Engineer: Which surface of the target, C-factor from leotiomyceta, does this nanobody cover?

Target: MRMALTVPGVLHTEKSPSQIDAEKALHSFRVNTLGPLLLLKHLAPFLPTRSSGPASHVSSSSDGCLPPHAVYAMMAARVGSISDNRLGGWYSYRASKAGVFQLAKTLDAYLQASSGERAMAVALHPGTVRTDFTRAFWDGGRREMLEPDDAAAKLLKVLCDLDVAEGRGRCWDWRGEEVVP

Starting binder: QVQLVESGGGLVQAGGSLRLSCAASGRTDDIVAMGWFRQAPGKEREFVAAISAFVGSTYYADSVKGRFTISRDNAKNTVYLQMNSLKPEDTAVYYCAASVDPNIGIDRPDDYDYWGQGTQVTVSS

This is the structural model for those sequences.
Amino acid sequence: MRMALTVPGVLHTEKSPSQIDAEKALHSFRVNTLGPLLLLKHLAPFLPTRSSGPASHVSSSSDGCLPPHAVYAMMAARVGSISDNRLGGWYSYRASKAGVFQLAKTLDAYLQASSGERAMAVALHPGTVRTDFTRAFWDGGRREMLEPDDAAAKLLKVLCDLDVAEGRGRCWDWRGEEVVP
Amino acid sequence: QVQLVESGGGLVQAGGSLRLSCAASGRTDDIVAMGWFRQAPGKEREFVAAISAFVGSTYYADSVKGRFTISRDNAKNTVYLQMNSLKPEDTAVYYCAASVDPNIGIDRPDDYDYWGQGTQVTVSS
């Protein structure tokens, strides 16, 4: 396996503590955090290890111009950054996405031992993408919104351009900039 | 869906003060943050200050920290920028901005969805 990208979550808005609903909060953690956690349990064994040997050259048939390393990417969000949390609000969403930052870091620590430079784990922040999830933001604003195809292309370019030593265990946005934890 | 109207700009001597206002109307319930940016001639629009719609916490660019204060009147959906100890380098068009996206930062123009028309601030030496 050369690339895995585990994909998107749900958002339930909470502007104050009184708006926290237990069922919606559980849904957020289940989809945004537990889902990626269980997927990495089942998919991580397919990542190349230090002992994979020349079999890693077989994967070069699909992308022969790149170094032969694998990338395990998990969809986070900027709201999951503790150091960037200046607005407050979104209690369960922020917490659930902060969990993904930890999943990427923790899996990468394991891959440093088991895979070395042959595999890394990262988190991604996709930006504001034109989807049903962001429908409320589609009109009237000046913010750049990404079409789904364009967002996917930008994220794939980021993944292909990341150096293992500098890129691993971190969260990266669609521009190739780090979202500091 | 959100309209922003700035007021309070003008000409002031160095060391003086001005207070800018920004009234928000329309779907203001969706606003998560409001902020001020400025653009000097020949320069890019730069962050000045922001305030959270949820907790009222405030953030400032280093160049204005200690001199400028952002505040909000919750009842009127209005934010203010109190500018004290003004310097000629504060001369710019000042823009009010509002964000409705929970998944953003606060200090880049790209973080904001709606913008006012701008108000000129000129600080004479």

Analyst: Mostly loops, where the target's hydrophobic Val79, Leu87 and Trp90 accompany its charged Arg78, Arg86, Arg175 and Glu177. All structures and binding effects here are computed, not measured. Numbering is sequential along each chain, without an antibody scheme.

Engineer: Is the candidate with p.Ser99Asp, p.Asp111Arg and p.Tyr112Arg in CDR3 an improvement or a regression?

Analyst: A predicted improvement, so it becomes the working design. Previously without a stable contact, position 111 now rests against the target's Trp174, despite Arg175's nearby positive charge. Positions 99 and 112 stay largely uninvolved, while the binder's Pro102 gains target Val79. The added packing may help, but no swap is isolated.

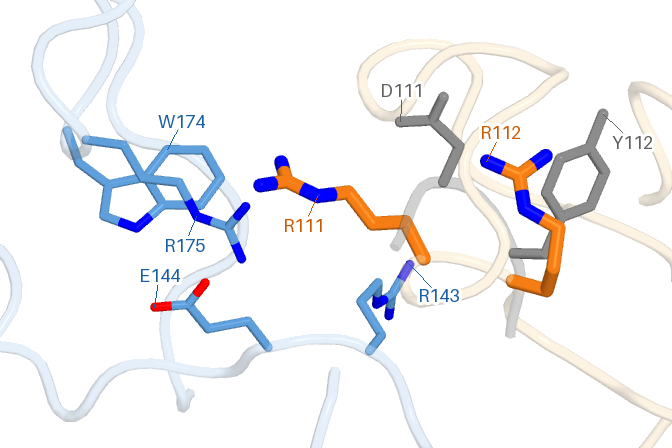
The swaps p.Asp111Arg and p.Tyr112Arg appear near target Trp174 and Arg175, with old side chains gray, new ones orange and target residues blue. These views use one predicted model apiece and draw its polar contacts as dashes; only those that persist from model to model count as bonds in the text.

Engineer: Would p.Tyr59Glu, p.Asp101Tyr and p.Asp113Glu make binding tighter or looser?

Analyst: Far looser, by prediction. In the working design, CDR2's Tyr59 hydrogen-bonds to the backbone of target Arg86, and both CDR3 aspartates pair with target Arg143. The candidate cannot be placed reliably, so its contacts are unknown.

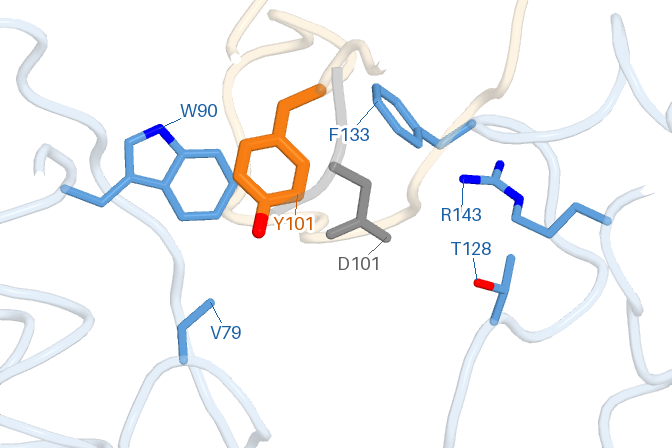
The p.Asp101Tyr swap is overlaid on the earlier pose, near target Trp90, Thr128 and Arg143.

Engineer: Does p.Phe54Ile in CDR2 do anything to binding?

Analyst: Yes, it strengthens predicted binding and is kept. Phenylalanine lies against the target's Lys15 and Leu87 through Trp90; isoleucine retains Lys15 and Trp90. The binder's Val32 gains target Trp90, Ile104 replaces Ala33 against target Leu87, and Asn103 hydrogen-bonds to target Tyr93. A smaller hydrophobe may let neighboring loops settle better.

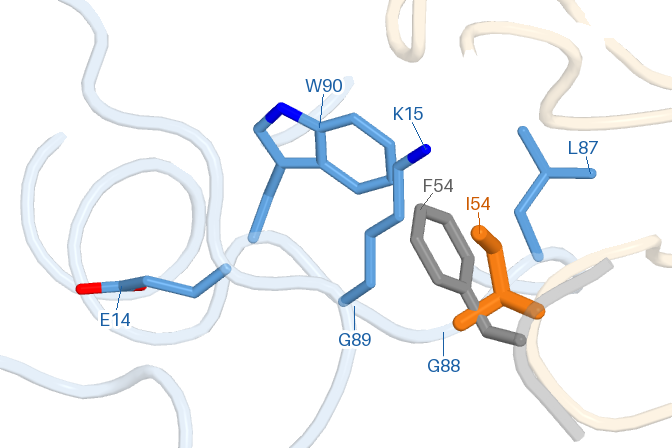
The p.Phe54Ile swap is shown with target Lys15, Leu87 and Trp90.

Engineer: If CDR3 acquires p.Asn103Asp, p.Arg108Tyr and p.Arg112Tyr, which way does binding move?

Analyst: Sharply downward, in the prediction. Asp103 keeps asparagine's hydrogen bonds, but Tyr108 forfeits the salt bridge to target Glu177, and position 112 loses a marginal contact. The lost bridge plausibly contributes.

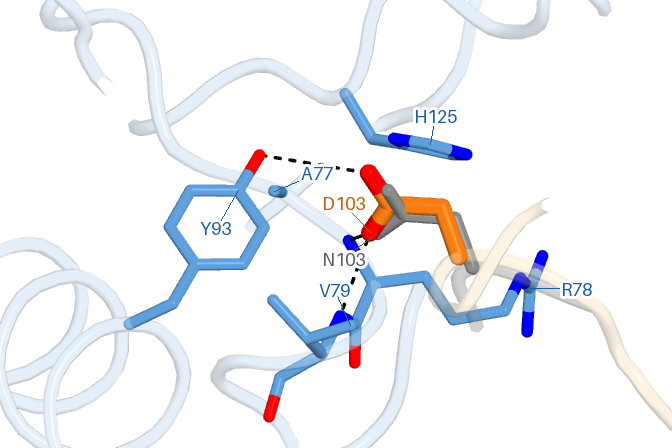
The p.Asn103Asp swap is shown among target Arg78, Val79, Tyr93 and His125.

Engineer: Weaker or stronger with p.Asn103Asp alone?

Analyst: Weaker, as modelled. Aspartate still bonds to the target backbone at Arg78 and Val79, but here loses the Tyr93 bond and Arg78 packing. Both Asp103 candidates suggest this site prefers a neutral amide, perhaps because burying charge is costly.

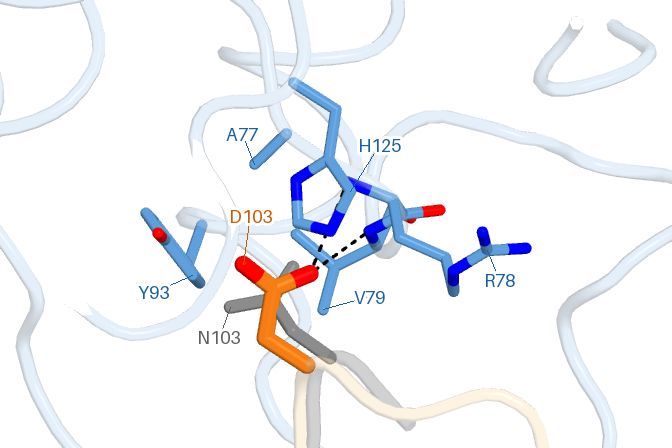
The lone p.Asn103Asp swap appears beside target Arg78, Val79 and Tyr93.

Engineer: What happens with p.Asp30Glu, p.Ser57Glu and p.Val100Tyr, one in each CDR?

Analyst: Predicted binding falls steeply. Position 30 still grazes target Lys15, Glu57 loses serine's hydrogen bond to the backbone of target Arg86, and Tyr100 only brushes target Phe137, where valine sat snugly. The larger side chains may fit poorly.

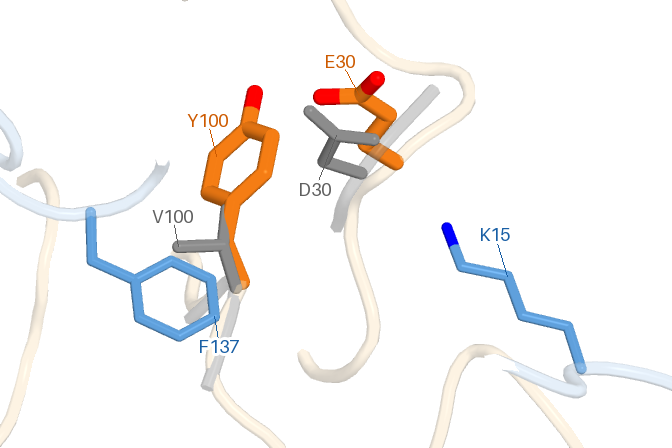
The swaps p.Val100Tyr and p.Asp30Glu appear with target Phe137 and Lys15.

Engineer: Are p.Ile106Leu, p.Asp110Glu and p.Arg111Asp in CDR3 a step forward or back?

Analyst: A predicted step forward, and all are carried on. Asp111 trades contacts with target Thr128, Glu144 and Trp174 for a salt bridge to Arg78, while the binder's Arg108 gains one to target Asp173. These may outweigh Glu110 losing the bridge to target Arg175, and Leu106 keeping target Arg86 but releasing Leu87.

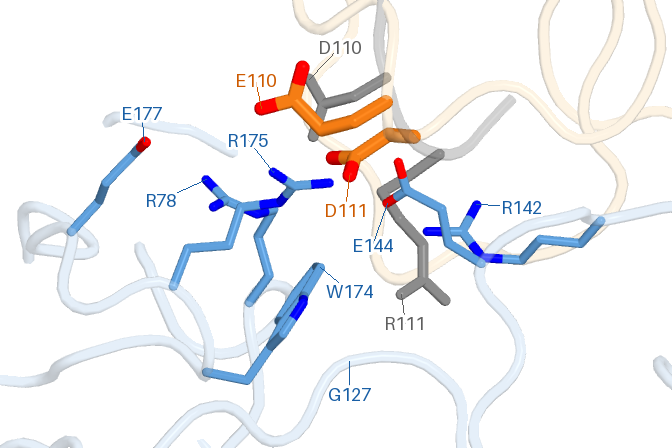
The swaps p.Arg111Asp and p.Asp110Glu appear with target Arg78, Trp174, Arg175 and Glu177.

Engineer: Is the grip tighter or looser with p.Tyr59Ser, p.Glu110Ala and p.Asp113Asn?

Analyst: Neither; predicted binding is similar, so the working design stands. Ser59 and Ala110 largely relinquish target Arg86 and Arg175, and the binder's Asn103 loses its bonds to the target backbone. Position 113, formerly marginal, may compensate through a backbone hydrogen bond with target Gly141 and packing nearby.

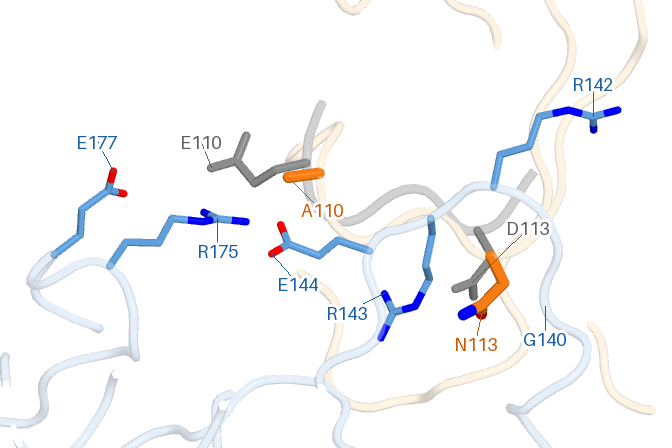
The swaps p.Asp113Asn and p.Glu110Ala appear with target Gly140, Arg143 and Arg175.

Engineer: Does p.Pro102Tyr in CDR3 make any difference?

Analyst: Yes, it greatly weakens modelled binding. Proline rests on target Trp90; tyrosine also covers Leu87 through Gly89, but the binder's Val32 and Ile54 both lose Trp90. The large ring seems to displace its neighbors, and proline's rigidity may matter too.

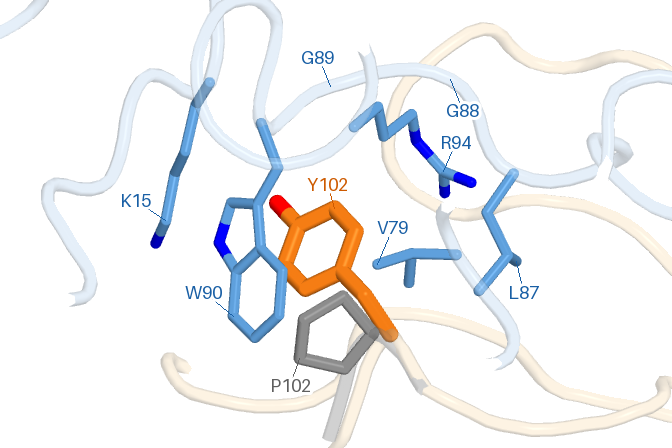
The p.Pro102Tyr swap is shown beside target Leu87 through Trp90.

Engineer: Suppose the working design takes p.Arg27Gly, p.Ser52Arg and p.Asp101His. Where does binding go?

Analyst: Far down, by prediction, with no dependable pose. Arg27 in CDR1 has no steady partner, but Ser52 hydrogen-bonds to the backbone of target Leu87, and Asp101 to target Thr128. Bulkier replacements might disrupt those bonds.

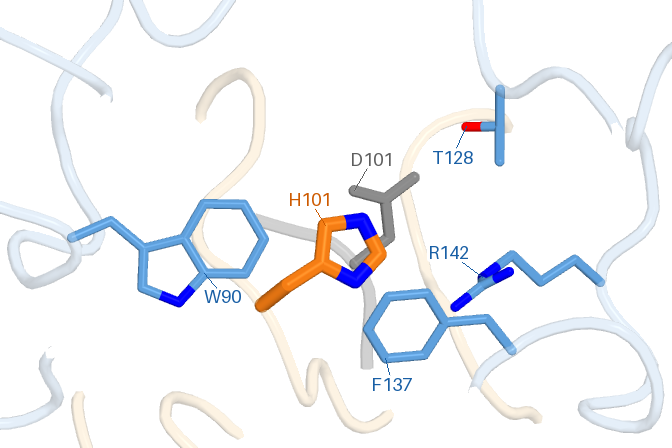
The p.Asp101His swap appears with target Trp90, Thr128 and Phe137.

Engineer: Stronger or weaker with p.Asp107Asn, p.Arg108Asp and p.Asp113Tyr in CDR3?

Analyst: Much weaker, as computed. Neutral Asn107 loses the salt bridge to target Arg86. Asp108 pairs with target Arg175 instead of Asp173 and Glu177, while position 113 stays peripheral. The binder's Tyr59 and Asn103 also lose hydrogen bonds, suggesting the original charge pairs steady the wider interface.

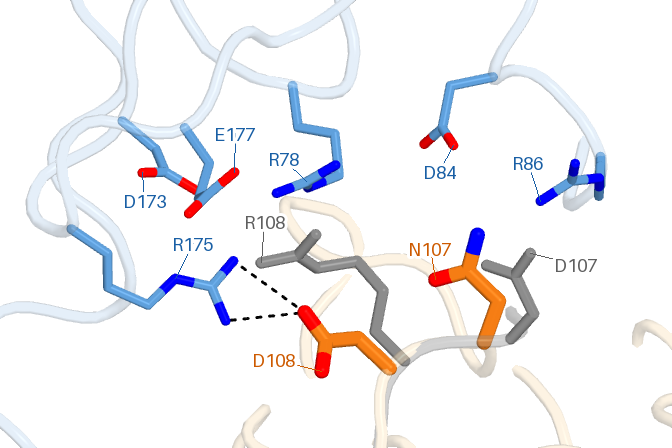
The swaps p.Arg108Asp and p.Asp107Asn appear with target Arg86, Asp173, Arg175 and Glu177.

Engineer: What becomes of binding with p.Val55Ile, p.Gly105Val and p.Arg112Tyr?

Analyst: It is expected to stay about level, so these are not kept. Glancing contacts become packing for CDR2's Ile55, on target Leu87 and Gly88, and CDR3's Val105, on target Arg78. Position 112 remains marginal. The binder's Asp107 loses its bridge to target Arg86, possibly cancelling the gains.

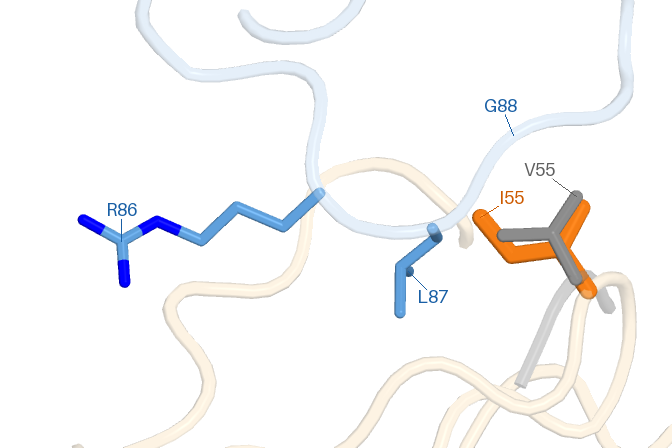
The p.Val55Ile swap is shown beside target Arg86, Leu87 and Gly88.

Engineer: Do p.Pro102Tyr, p.Ile104Trp and p.Leu106Val in CDR3 amount to an improvement or a regression?

Analyst: A large predicted regression. Tyr102 keeps target Trp90, position 104 still only skims the surface, and Val106 adds target Leu87. However, the binder's Ser52 loses its hydrogen bond, and Val32 and Ile54 again lose target Trp90, consistent with crowding by Tyr102.

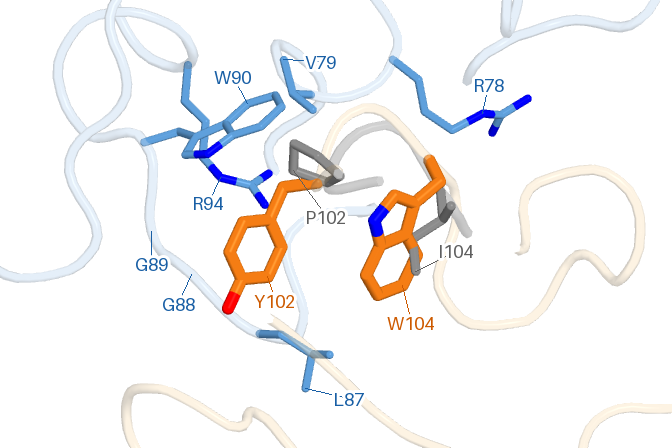
The swaps p.Pro102Tyr and p.Ile104Trp appear with target Arg78, Val79 and Trp90.

Engineer: Would a candidate with p.Asp29Glu, p.Ser52Asp and p.Leu106Val hold more tightly or more loosely?

Analyst: Far more loosely, the prediction says. The original residues engage target Lys15, Leu87 and Arg86, respectively. A charge at 52 might suit the target backbone poorly, but without a trustworthy pose, contacts cannot establish the cause.

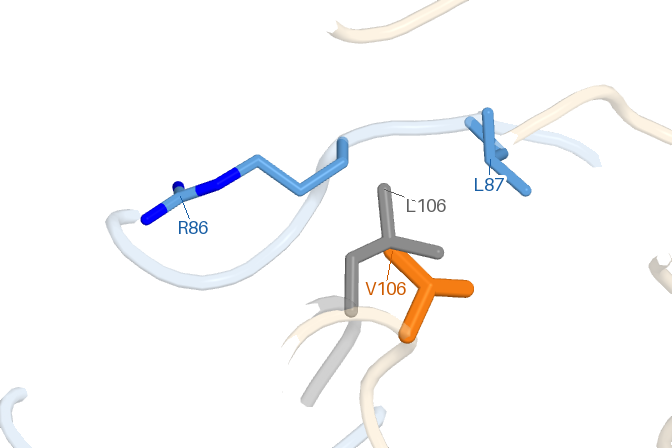
The p.Leu106Val swap is shown with target Arg86 and Leu87.

Engineer: Do p.Tyr59His, p.Asp113Val and p.Tyr114Arg affect binding?

Analyst: Yes, predicted binding weakens greatly, and the binder's placement becomes uncertain. Asp113 is peripheral, but Tyr59 holds target Arg86, while CDR3's Tyr114 bonds to the backbone of target Asp139 and covers Gly140 and Gly141. Losing the tyrosines may cost both packing and hydrogen bonds.

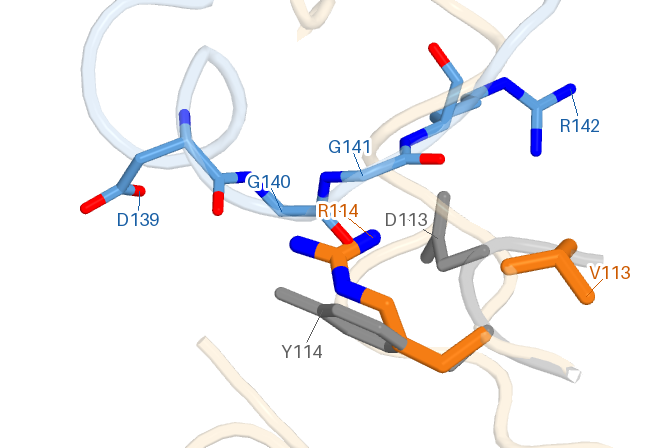
The swaps p.Asp113Val and p.Tyr114Arg are overlaid on the earlier pose, beside target Asp139 through Arg142.

Engineer: Which design comes out best overall?

Analyst: The one carrying p.Phe54Ile, p.Ser99Asp, p.Ile106Leu, p.Asp110Glu, p.Asp111 restored to its starting identity, and p.Tyr112Arg. It is predicted to bind far better than the start.

Final binder: QVQLVESGGGLVQAGGSLRLSCAASGRTDDIVAMGWFRQAPGKEREFVAAISAIVGSTYYADSVKGRFTISRDNAKNTVYLQMNSLKPEDTAVYYCAADVDPNIGLDRPEDRDYWGQGTQVTVSS

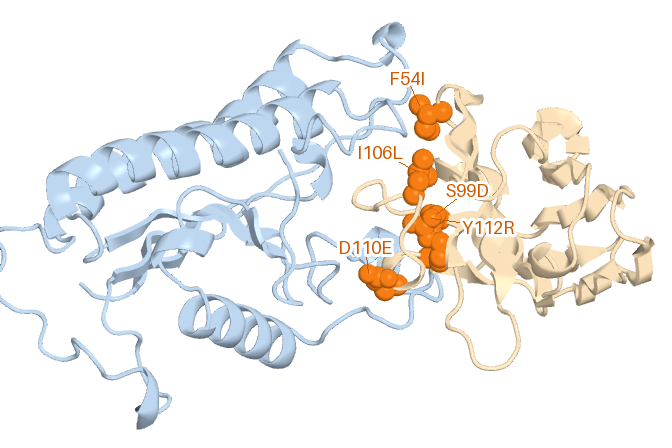
The whole complex shows the target in pale blue and the binder in pale orange, with side chains that differ from the start as orange spheres.

Engineer: What does this target want from a binder?

Analyst: The predictions favor compact hydrophobes at binder positions 32, 54 and 102 around target Trp90, and neutral Asn103 bonding to the target's backbone and Tyr93. Single swaps support the choices at 54, 102 and 103.

Less directly, they favor small hydroxyl side chains at binder positions 52 and 57 and tyrosines at 59 and 114, all bonding to target backbone, with Asp101 reaching target Thr128. They also favor complementary charges: Asp107 for target Arg86, Arg108 for target Asp173 and Glu177, and Asp111 for target Arg78. They discourage a bulky ring at 102, an acid at 103, and new contacts that displace existing ones.